# Mutating an antibody Fv against a Bacillaceae protein

The target was a large polyvalent protein-associated domain-containing protein from Bacillaceae, or possibly one domain of it.

Target sequence: MKFDILKADEKFRYQLLSRMKQDCYYYLGNGGRNPENLWASNEEKQLKTMKELWKSFPPTDTPEWLTWEDIVSLESRMIGNSSQQTTLDLNS

Starting Fv: VH: QVQLVESGGGVVQPGRSLRLSCAASGFTFSYYFMHWVRQAPGKGLEWVAVIYPDGDIKSYIESVKGRFTISRDNSKNTLYLQMNSLRVEDTAVYYCALHYYSGSQNIFNWGQGTLVTVSS VL: DVVMTQSPLSLAVTLGQPASISCRSTQSLVTFQGYISLNWFQQRPGQSPRRLIYKASNRDSGVPDRFSGSESGTDFTLKISRVEAEDVGLYYCMQDLQYPWTFGQGTKVEIK

The predicted pose of the binder on its target:
């Protein structure tokens, strides 16, 4: 069954985005970069879904606890390289 | 220091096209919503369009839908407004506006504007 | 669309005296997070607009404390406690709760 989370009410979307944010910090910390700790079970899907949820709010009502800059930073730490050298990463 | 500089305005006949540009500096352009706001001579302010930080989502005032296209090039720190099928009522100073927030703040910064005159 | 209605449209004030500008919206401007999506802008002659107040009552950076904003329901007020010569210009309220964002008609402030 496919739910469109972007059509859910504001409370659900805020709570889901908050959970997904916390999943990312756990993944980067004590979760040992295990993608099964992410709501989406996949780093790329996690960040894509977080961006969609974030953009589902009006510009003046995006969550105060999560900026677009924060999401971009999480994406870089979880998927992208942490330096300008990318010899081992598949991310260009 | 945030700077927004609009260009590309001019005098054109109805039905013609113009492309406005807004060069941005002093901040990380790709993090923020960008807007166009216009002001007809001697008239009030009218919001025209917004584009989201990654350029994925856009919204317009109804009177310009299908005629105007907002876009951005984050690699060049530049916002655009493609204005097609111009009408006399589109005559205005067009402002580029930065919308950003930090914590509970919601800050707008404005450019100096560029004049578009549509006259027959 | 949310309609914003300002009054008065023109205001002549003696230097050093208070000024008050009203704005009314056709609907509540309260966001899901509980903030009020109402802004006040100043446009001095020949200049671009500058935001004075956001979220109904918060002064933007660098705005003198003689400017204040307040609300009651769908009625909003911008006050200048002591008008100075540099306060001459146009003042607009604007809602940014939902697209399209809409402005009031503007209030012209002059020194008499």
């Amino acid at each position: 069954m496919k739910f469109d989370i972007l059509k859910a009410d504001e409370k659900f979307r805020y709570q889901l985005l908050s959970r997904m944010k916390q999943d990312c910090y756990y993944y980067l910390g004590n979760g040992g970069r295990n993608p099964e700790n992410l709501w989406a079970s996949n780093e790329e899907k996690q960040l894509k879904t977080m961006k969609e949820l974030w953009k589902s709010f009006p510009p003046t009502d995006t969550p105060e606890w999560l900026t677009w800059e924060d999401i971009v930073s999480l994406e870089s730490r979880m998927i992208g390289n942490s330096s300008q050298q990318t010899t081992l990463d598949l991310n260009s | 220091q945030v700077q927004l500089v609009e260009s590309g305005g001019g005098v054109v006949q109805p039905g013609r096209s113009l492309r406005l540009s807004c060069a941005a500096s002093g901040f990380t352009f790709s993090y923020y919503f960008m807007h166009w706001v216009r002001q007809a001579p001697g008239k009030g302010l009218e919001w025209v369009a917004v584009i989201y930080p990654d350029g994925d989502i856009k919204s317009y005032i109804e009177s310009v839908k299908g005629r105007f296209t907002i876009s951005r090039d984050n690699s060049k720190n530049t916002l655009y407004l493609q204005m097609n099928s111009l009408r006399v009522e589109d005559t205005a100073v067009y402002y580029c506006a930065l919308h950003y927030y930090s914590g509970s703040q919601n800050i707008f910064n404005w450019g100096q504007g560029t004049l578009v005159t549509v006259s027959s | 669309d949310v309609v914003m209605t300002q009054s008065p449209l023109s205001l002549a004030v003696t230097l050093g005296q208070p000024a008050s500008i009203s704005c009314r919206s056709t609907q509540s401007l309260v966001t899901f997070q509980g903030y009020i999506s109402l802004n006040w802008f100043q446009q001095r002659p020949g200049q671009s607009p500058r935001r004075l107040i956001y979220k109904a009552s918060n002064r933007d950076s660098g705005v003198p404390d003689r400017f204040s904003g307040s609300e009651s329901g769908t009625d909003f007020t911008l006050k200048i406690s002591r008008v100075e010569a540099e306060d001459v210009g146009l003042y607009y309220c604007m809602q940014d709760l939902q697209y399209p964002w809409t402005f009031g008609q503007g209030t012209k402030v002059e020194i008499k």

HC and LC mark the antibody's heavy and light chains, each numbered sequentially. The site centred on a target loop running from Phe57 to Glu64. The HC reached target Pro59 and the helical residues Trp54, Lys55, Trp68, Glu69 and Val72, while the LC met the loop and a helix bearing Glu10, Lys11 and Tyr14.

All structures and effects on binding described here were computed, not measured. Each variant was built on and compared with the current lead, initially the starting Fv.

## Around target Lys55 and the acidic loop

The first variant was HC Asp56Val/LC Thr31Ser. HC Asp56 formed a salt bridge with target Lys55, and LC Thr31 lay against target Asp61 and hydrogen-bonded to it. With both mutations introduced, binding was predicted to stay about the same, and the lead was unchanged. Serine preserved the hydroxyl and the Asp61 contacts. Valine only grazed Lys55, and LC Gln33 lost a hydrogen bond to target Tyr14, suggesting that neither this bond nor the salt bridge was essential.

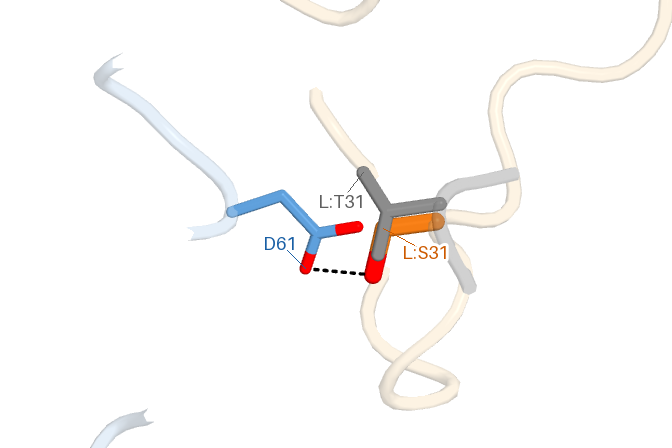
LC Thr31Ser beside target Asp61, with the old side chain gray, the new one orange and the target blue. Each close-up shows one of several predicted models, with close polar atoms joined by dashes; a bond that most other predictions lack is treated as absent in the text.

HC Ile57Trp/LC Tyr35Asp replaced an isoleucine resting on target Lys55 and a tyrosine that brushed target Glu64. The prediction was greatly reduced binding. No reliable bound arrangement emerged. Tryptophan may have been too bulky, or aspartate repelled by Glu64, but the two effects could not be separated.

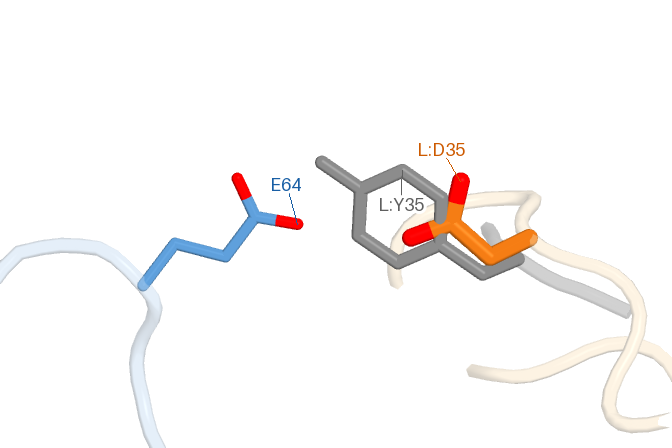
LC Tyr35Asp near target Glu64, laid onto the earlier design's pose.

In HC Tyr101Phe/LC Gln33Glu, the original tyrosine lightly touched target Pro59 and Thr62. The glutamine hydrogen-bonded to target Tyr14 and Asp61 and to the backbone of Asp61, Thr62 and Glu64. For this pair, modelled binding worsened. Phenylalanine settled against target Thr60 and Thr62. Glutamate kept the bonds to Tyr14 and the Glu64 backbone, but lacked the amide's donor hydrogens and put negative charge near Asp61 and Glu64, a plausible cost.

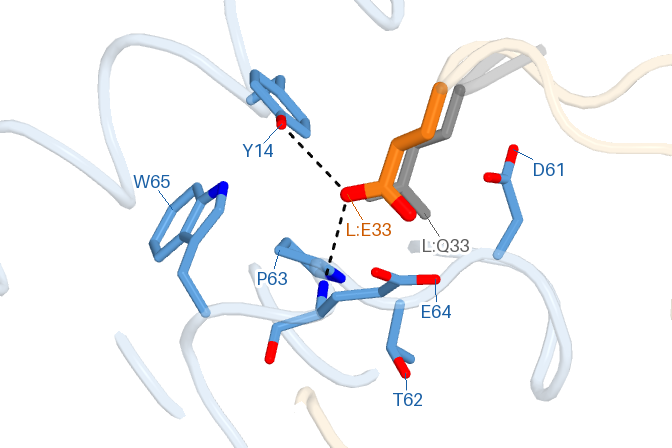
LC Gln33Glu with target Tyr14 and Asp61 through Trp65.

## CDR-H2, CDR-H3 and their neighbours

HC Pro53Phe/HC Asn106Ser changed a proline nestled against target Trp54 and Trp68, and an asparagine with no consistent target contact. With these in place, binding was expected to weaken sharply. The complex could not be modelled with confidence, leaving no contacts to explain the loss.

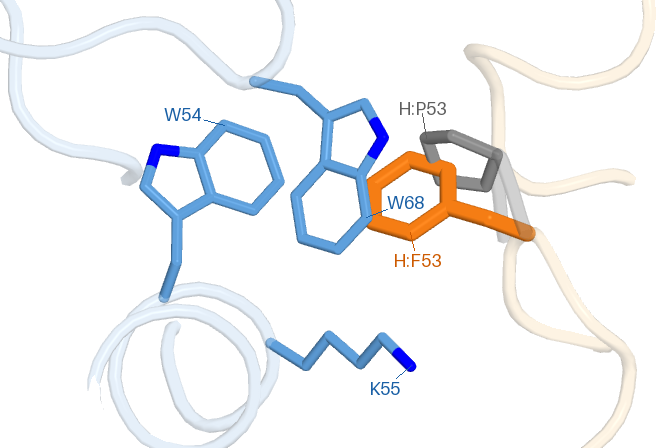
HC Pro53Phe with target Trp54, Lys55 and Trp68.

Next came HC Gly103Ser, at a glycine that just reached target Glu64. The predicted call was little change, and the mutation was not kept. Serine lay against Glu64 and made a backbone-to-backbone hydrogen bond with it, while HC Tyr31 lost contact with target Val72. Gain and loss may have cancelled.

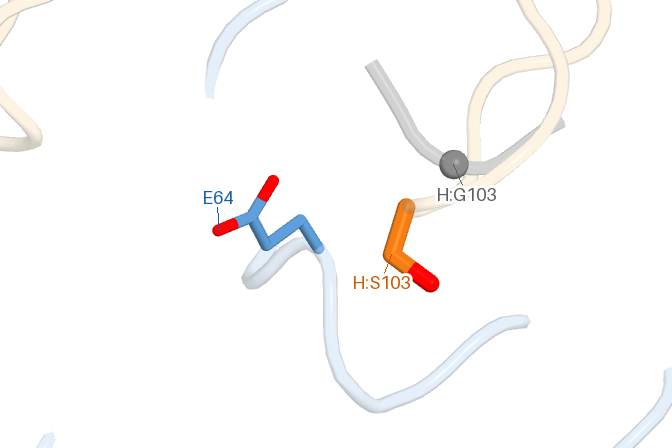
HC Gly103Ser beside target Glu64.

HC Pro53Phe was then tried alone, again removing the proline from target Trp54 and Trp68. Here computed binding worsened greatly, with no dependable pose. This mutation was therefore damaging without HC Asn106Ser, perhaps because proline's compact ring both fitted the tryptophans and constrained the shape of CDR-H2.

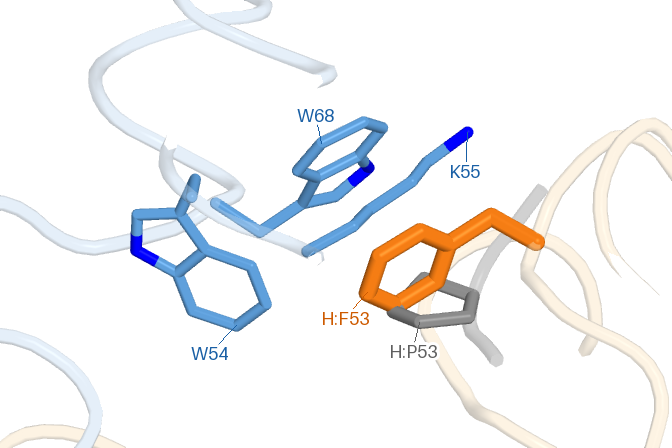
HC Pro53Phe beside target Trp54, Lys55 and Trp68.

HC Asp56Tyr revisited the aspartate paired with target Lys55. When tyrosine was introduced, predicted binding weakened. The ring scarcely reached Lys55, and LC Gln33 lost its bond to target Tyr14. The valine variant had tolerated the same losses, so these contacts did not explain the difference.

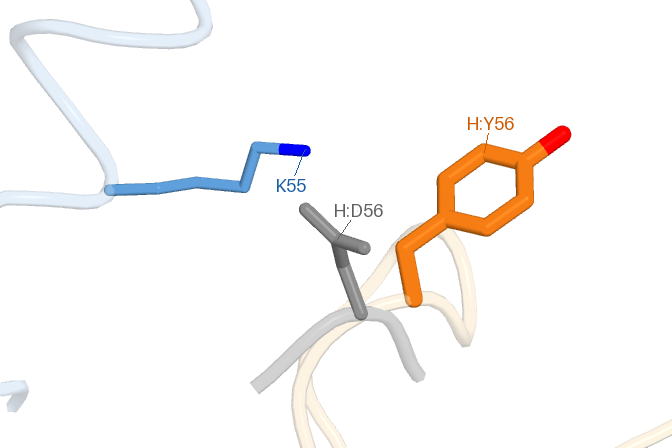
HC Asp56Tyr beside target Lys55.

HC Ser30Asp/HC Tyr52Leu altered a serine at the edge of target Trp68 and a tyrosine lying against target Lys55 and Pro59. The computed verdict was much weaker binding. The Fv could not be placed reliably. Loss of the aromatic surface was a reasonable suspect, although the added charge could also have mattered.

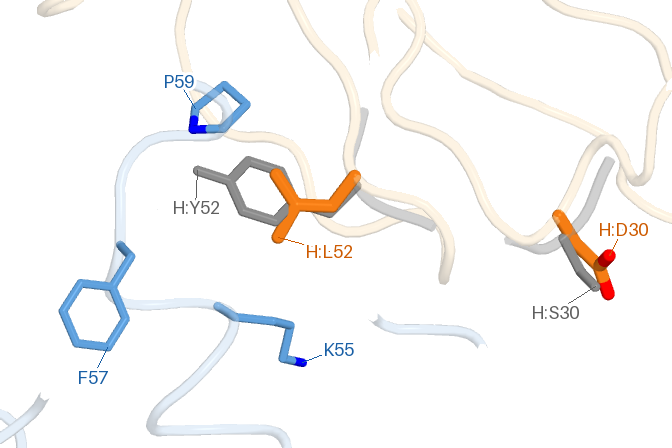
HC Ser30Asp/HC Tyr52Leu with target Lys55, Phe57 and Pro59.

## Target Glu64 and the flanking helices

LC Tyr35Asn changed the tyrosine that skimmed target Glu64. For this mutation, predicted binding improved, and the variant became the current lead. Asparagine hydrogen-bonded to Glu64. A neutral amide can donate a bond to a carboxylate, which probably suited this acidic spot better than tyrosine's loose contact or the aspartate tried earlier.

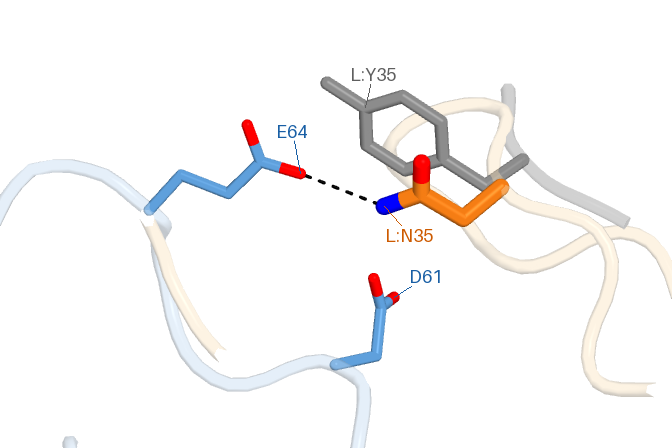
LC Tyr35Asn with target Asp61 and Glu64.

On that lead, HC Pro53Ile/HC Gly103Thr replaced the proline against target Trp54 and Trp68 and the glycine near target Glu64. With both introduced, binding was expected to fall steeply. Isoleucine still touched both tryptophans, and threonine bonded to the Glu64 backbone. Despite new contacts elsewhere, HC Tyr52 and HC Ile57 left target Lys55, and HC Asp54 left Trp68, suggesting that CDR-H2 had shifted unfavorably.

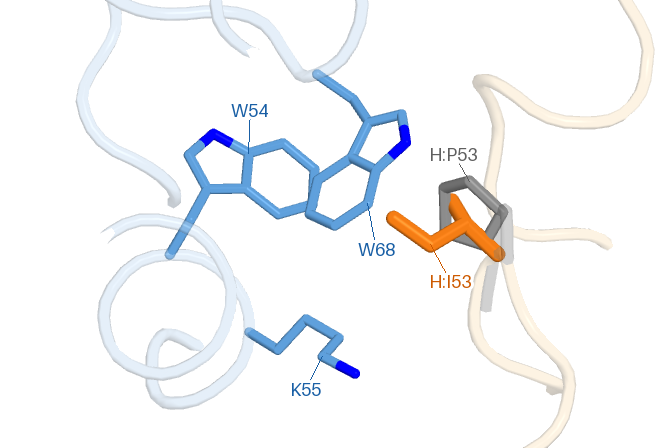
HC Pro53Ile with target Trp54, Lys55 and Trp68.

HC Tyr31Lys exchanged a ring that rested on target Glu69 and Val72. The prediction was a large drop in binding. Lysine formed a salt bridge with Glu69, but the ring's packing disappeared, as did the contact of LC Gln33 with target Pro63. Charge pairs must compete with water, and this one apparently could not repay the lost packing.

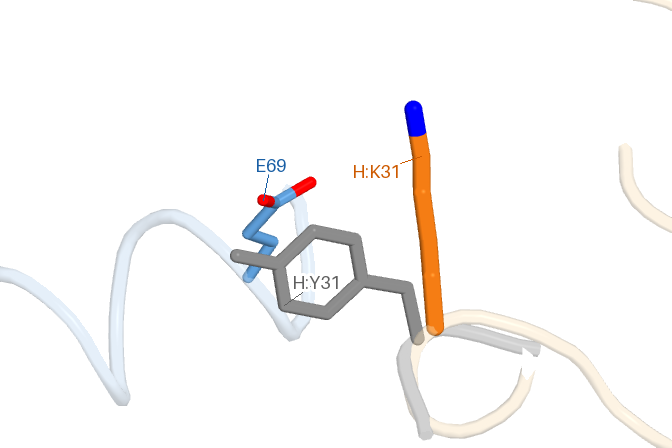
HC Tyr31Lys beside target Glu69, with the old binder laid onto the new pose.

HC Pro53Gln/LC Asn35Arg removed the proline from the two target tryptophans and the asparagine bonded to target Glu64. In this case modelled binding worsened greatly. Glutamine touched only Trp68, with which HC Asp54 lost contact. Arginine formed a salt bridge with target Asp61 and bonded to the backbone of Thr60 and Thr62. Proline loss fitted the earlier pattern, but arginine's own effect remained unknown.

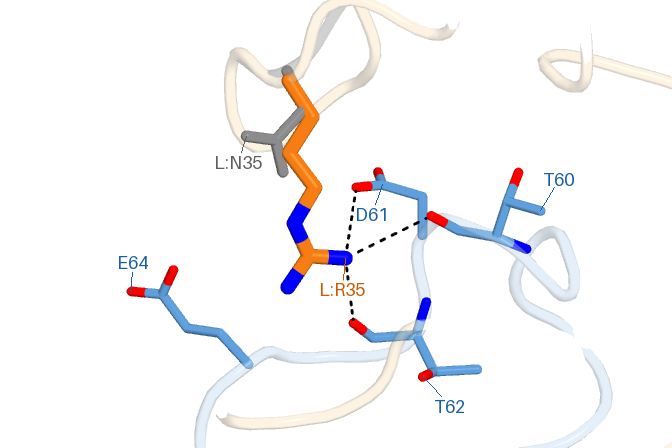
LC Asn35Arg with target Thr60, Asp61, Thr62 and Glu64.

LC Gln33Tyr replaced a glutamine that touched target Tyr14 and Pro63 and hydrogen-bonded to Asp61 and the loop backbone. Once tyrosine was introduced, binding was predicted to weaken severely. It retained contact with Tyr14 and bonded to Asp61 through its own backbone, but the amide's network vanished. LC Asn35 and LC Asp96 also lost bonds to target Glu64 and Thr60, respectively, though LC Ser37 gained one to Thr60. The ring probably disturbed the fit along the loop.

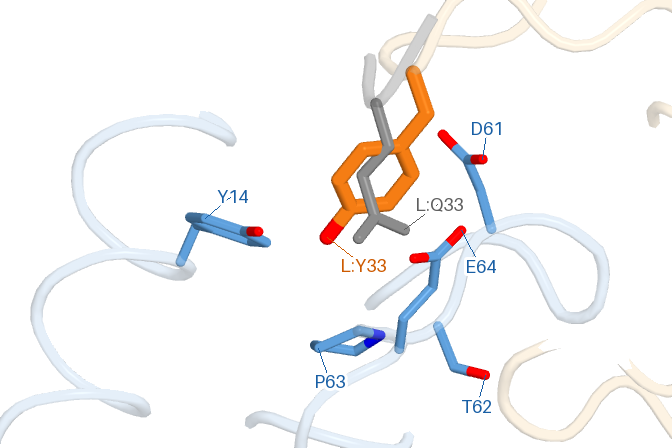
LC Gln33Tyr with target Tyr14 and Asp61 through Glu64.

HC Pro53Glu put an acid in place of the proline against target Trp54 and Trp68. The predicted call was far weaker binding. No trustworthy pose was found, consistent with a flexible, charged side chain being poorly suited to this aromatic patch.

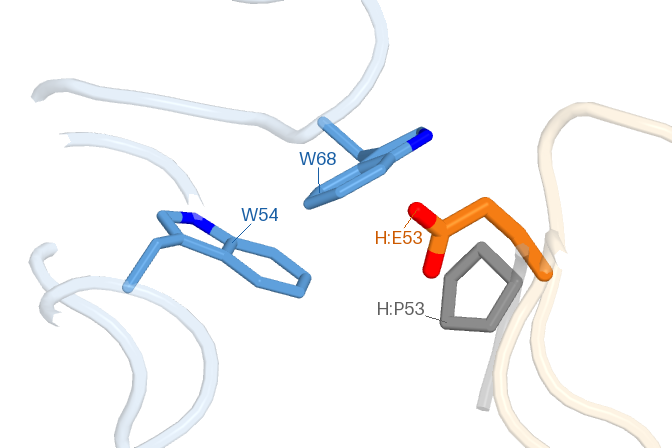
HC Pro53Glu near target Trp54 and Trp68, laid onto the earlier design's pose.

## Target Pro59 and the surfaces on either side

HC Phe33Val/LC Tyr99Leu shrank two aromatic residues that both lay against target Pro59, with the phenylalanine also touching Trp54. For this pair, computed binding improved, and both joined LC Asn35 in the current lead. Valine kept the Trp54 contact and leucine the Pro59 contact. HC His35 now reached Pro59, and HC Tyr52 gained contact with Trp54 and a bond to the target Phe57 backbone, although LC Phe32 lost its backbone bond to target Asp61. Smaller side chains may have let neighbours settle closer, but neither mutation could be credited alone.

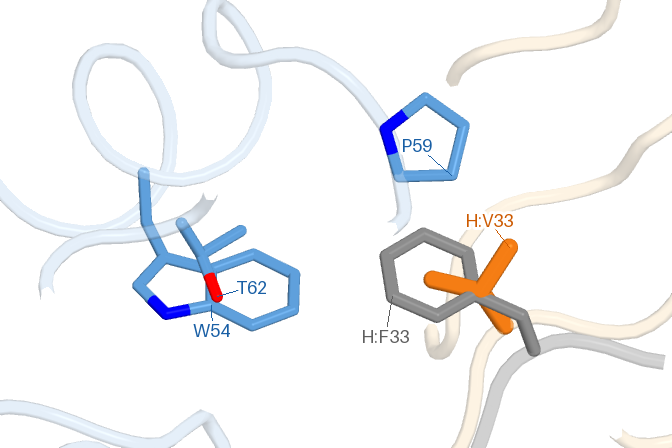
HC Phe33Val with target Trp54, Pro59 and Thr62.

LC Gln33Tyr was tried on this lead too, where glutamine still touched target Tyr14 and Pro63 and bonded to Asp61 and the loop backbone. With tyrosine there, binding was again expected to weaken greatly. The ring met Tyr14 and hydrogen-bonded to target Trp65, while LC Thr31 lost its bond to Asp61. One new bond seemed a poor substitute for the amide's several.

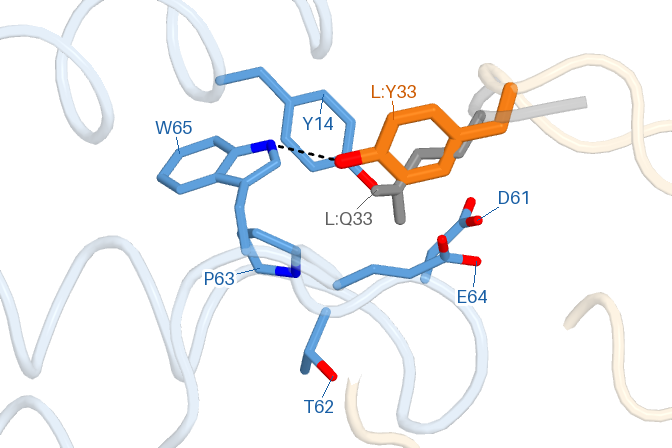
LC Gln33Tyr with target Tyr14 and Asp61 through Trp65.

In HC Asp54Gln/HC Gly103Lys, the original aspartate formed a salt bridge with target Lys55 and touched Trp68, while the glycine grazed target Glu64 and Thr67. The prediction was sharply reduced binding. Glutamine stayed against Trp68 but offered Lys55 only a neutral hydrogen bond. The new lysine lay along target Glu64 and Trp65, bonding backbone to backbone with Glu64, and HC Tyr100 and HC Tyr101 gained contacts. The lost salt bridge or the added bulk in CDR-H3 may have outweighed those gains.

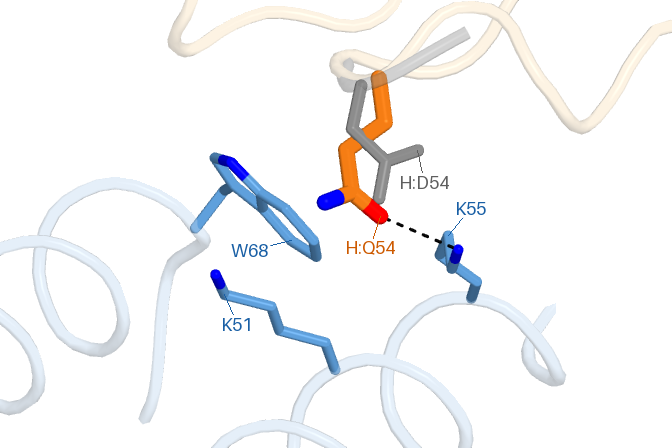
HC Asp54Gln with target Lys51, Lys55 and Trp68.

LC Phe32Val/LC Asp96Tyr changed a phenylalanine against target Glu10, Lys11 and Tyr14, and an aspartate bonded to target Thr60 through both backbone and side chain. Here modelled binding worsened. Valine touched the same residues, and tyrosine kept the backbone bond but not the side-chain one. HC Val50 gained contact with target Pro59, while LC Gln33 lost contact with Pro63. Thinner coverage of the helix or the missing bond could have been responsible.

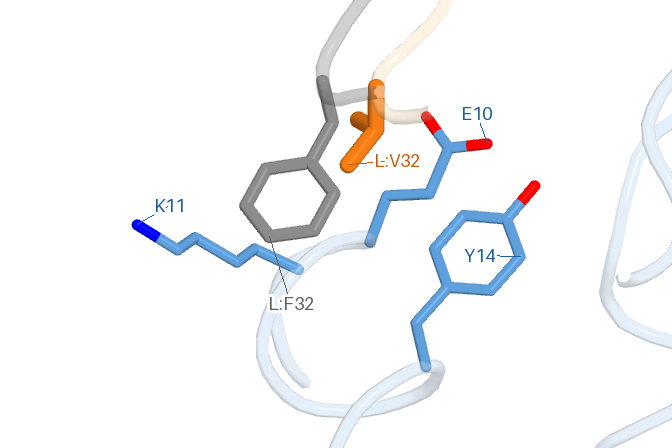
LC Phe32Val with target Glu10, Lys11 and Tyr14.

## The interface as a whole

The best design carried HC Phe33Val/LC Tyr35Asn/LC Tyr99Leu. It was predicted to bind far better than the starting Fv, with a confidently modelled interface.

Final Fv: VH: QVQLVESGGGVVQPGRSLRLSCAASGFTFSYYVMHWVRQAPGKGLEWVAVIYPDGDIKSYIESVKGRFTISRDNSKNTLYLQMNSLRVEDTAVYYCALHYYSGSQNIFNWGQGTLVTVSS VL: DVVMTQSPLSLAVTLGQPASISCRSTQSLVTFQGNISLNWFQQRPGQSPRRLIYKASNRDSGVPDRFSGSESGTDFTLKISRVEAEDVGLYYCMQDLQLPWTFGQGTKVEIK

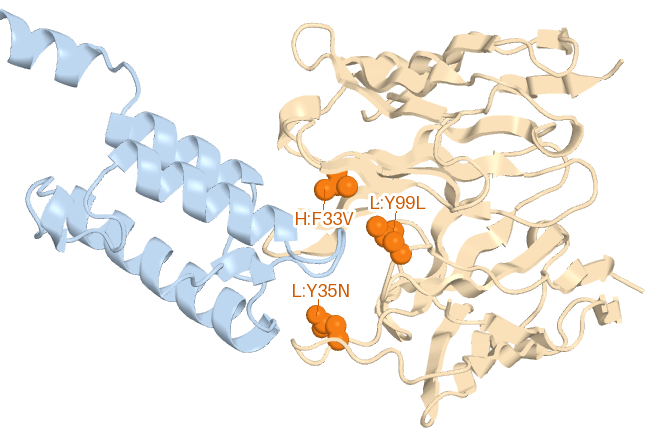
The final complex, with the target pale blue, the Fv pale orange and the mutated side chains as orange spheres.

On the HC side, the predictions favored Pro53 against target Trp54 and Trp68, and the aromatic Tyr31 over target Glu69 and Val72. Paired mutations gave less direct support for keeping HC Tyr52 and an acidic HC Asp54 at target Lys55, whereas the charge of HC Asp56 appeared dispensable. Along the acidic loop, they favored neutral hydrogen-bond donors, chiefly LC Gln33 and LC Asn35. Around target Trp54 and Pro59, they preferred the smaller hydrophobic pair HC Val33 and LC Leu99, while LC Phe32 and LC Asp96 were best left as they were.

The predictions argued against replacing HC Pro53, putting an acid or a large ring at LC position 33, or trading the ring of HC Tyr31 for a salt bridge. New contacts counted for little when the established packing and hydrogen bonds were lost along the way.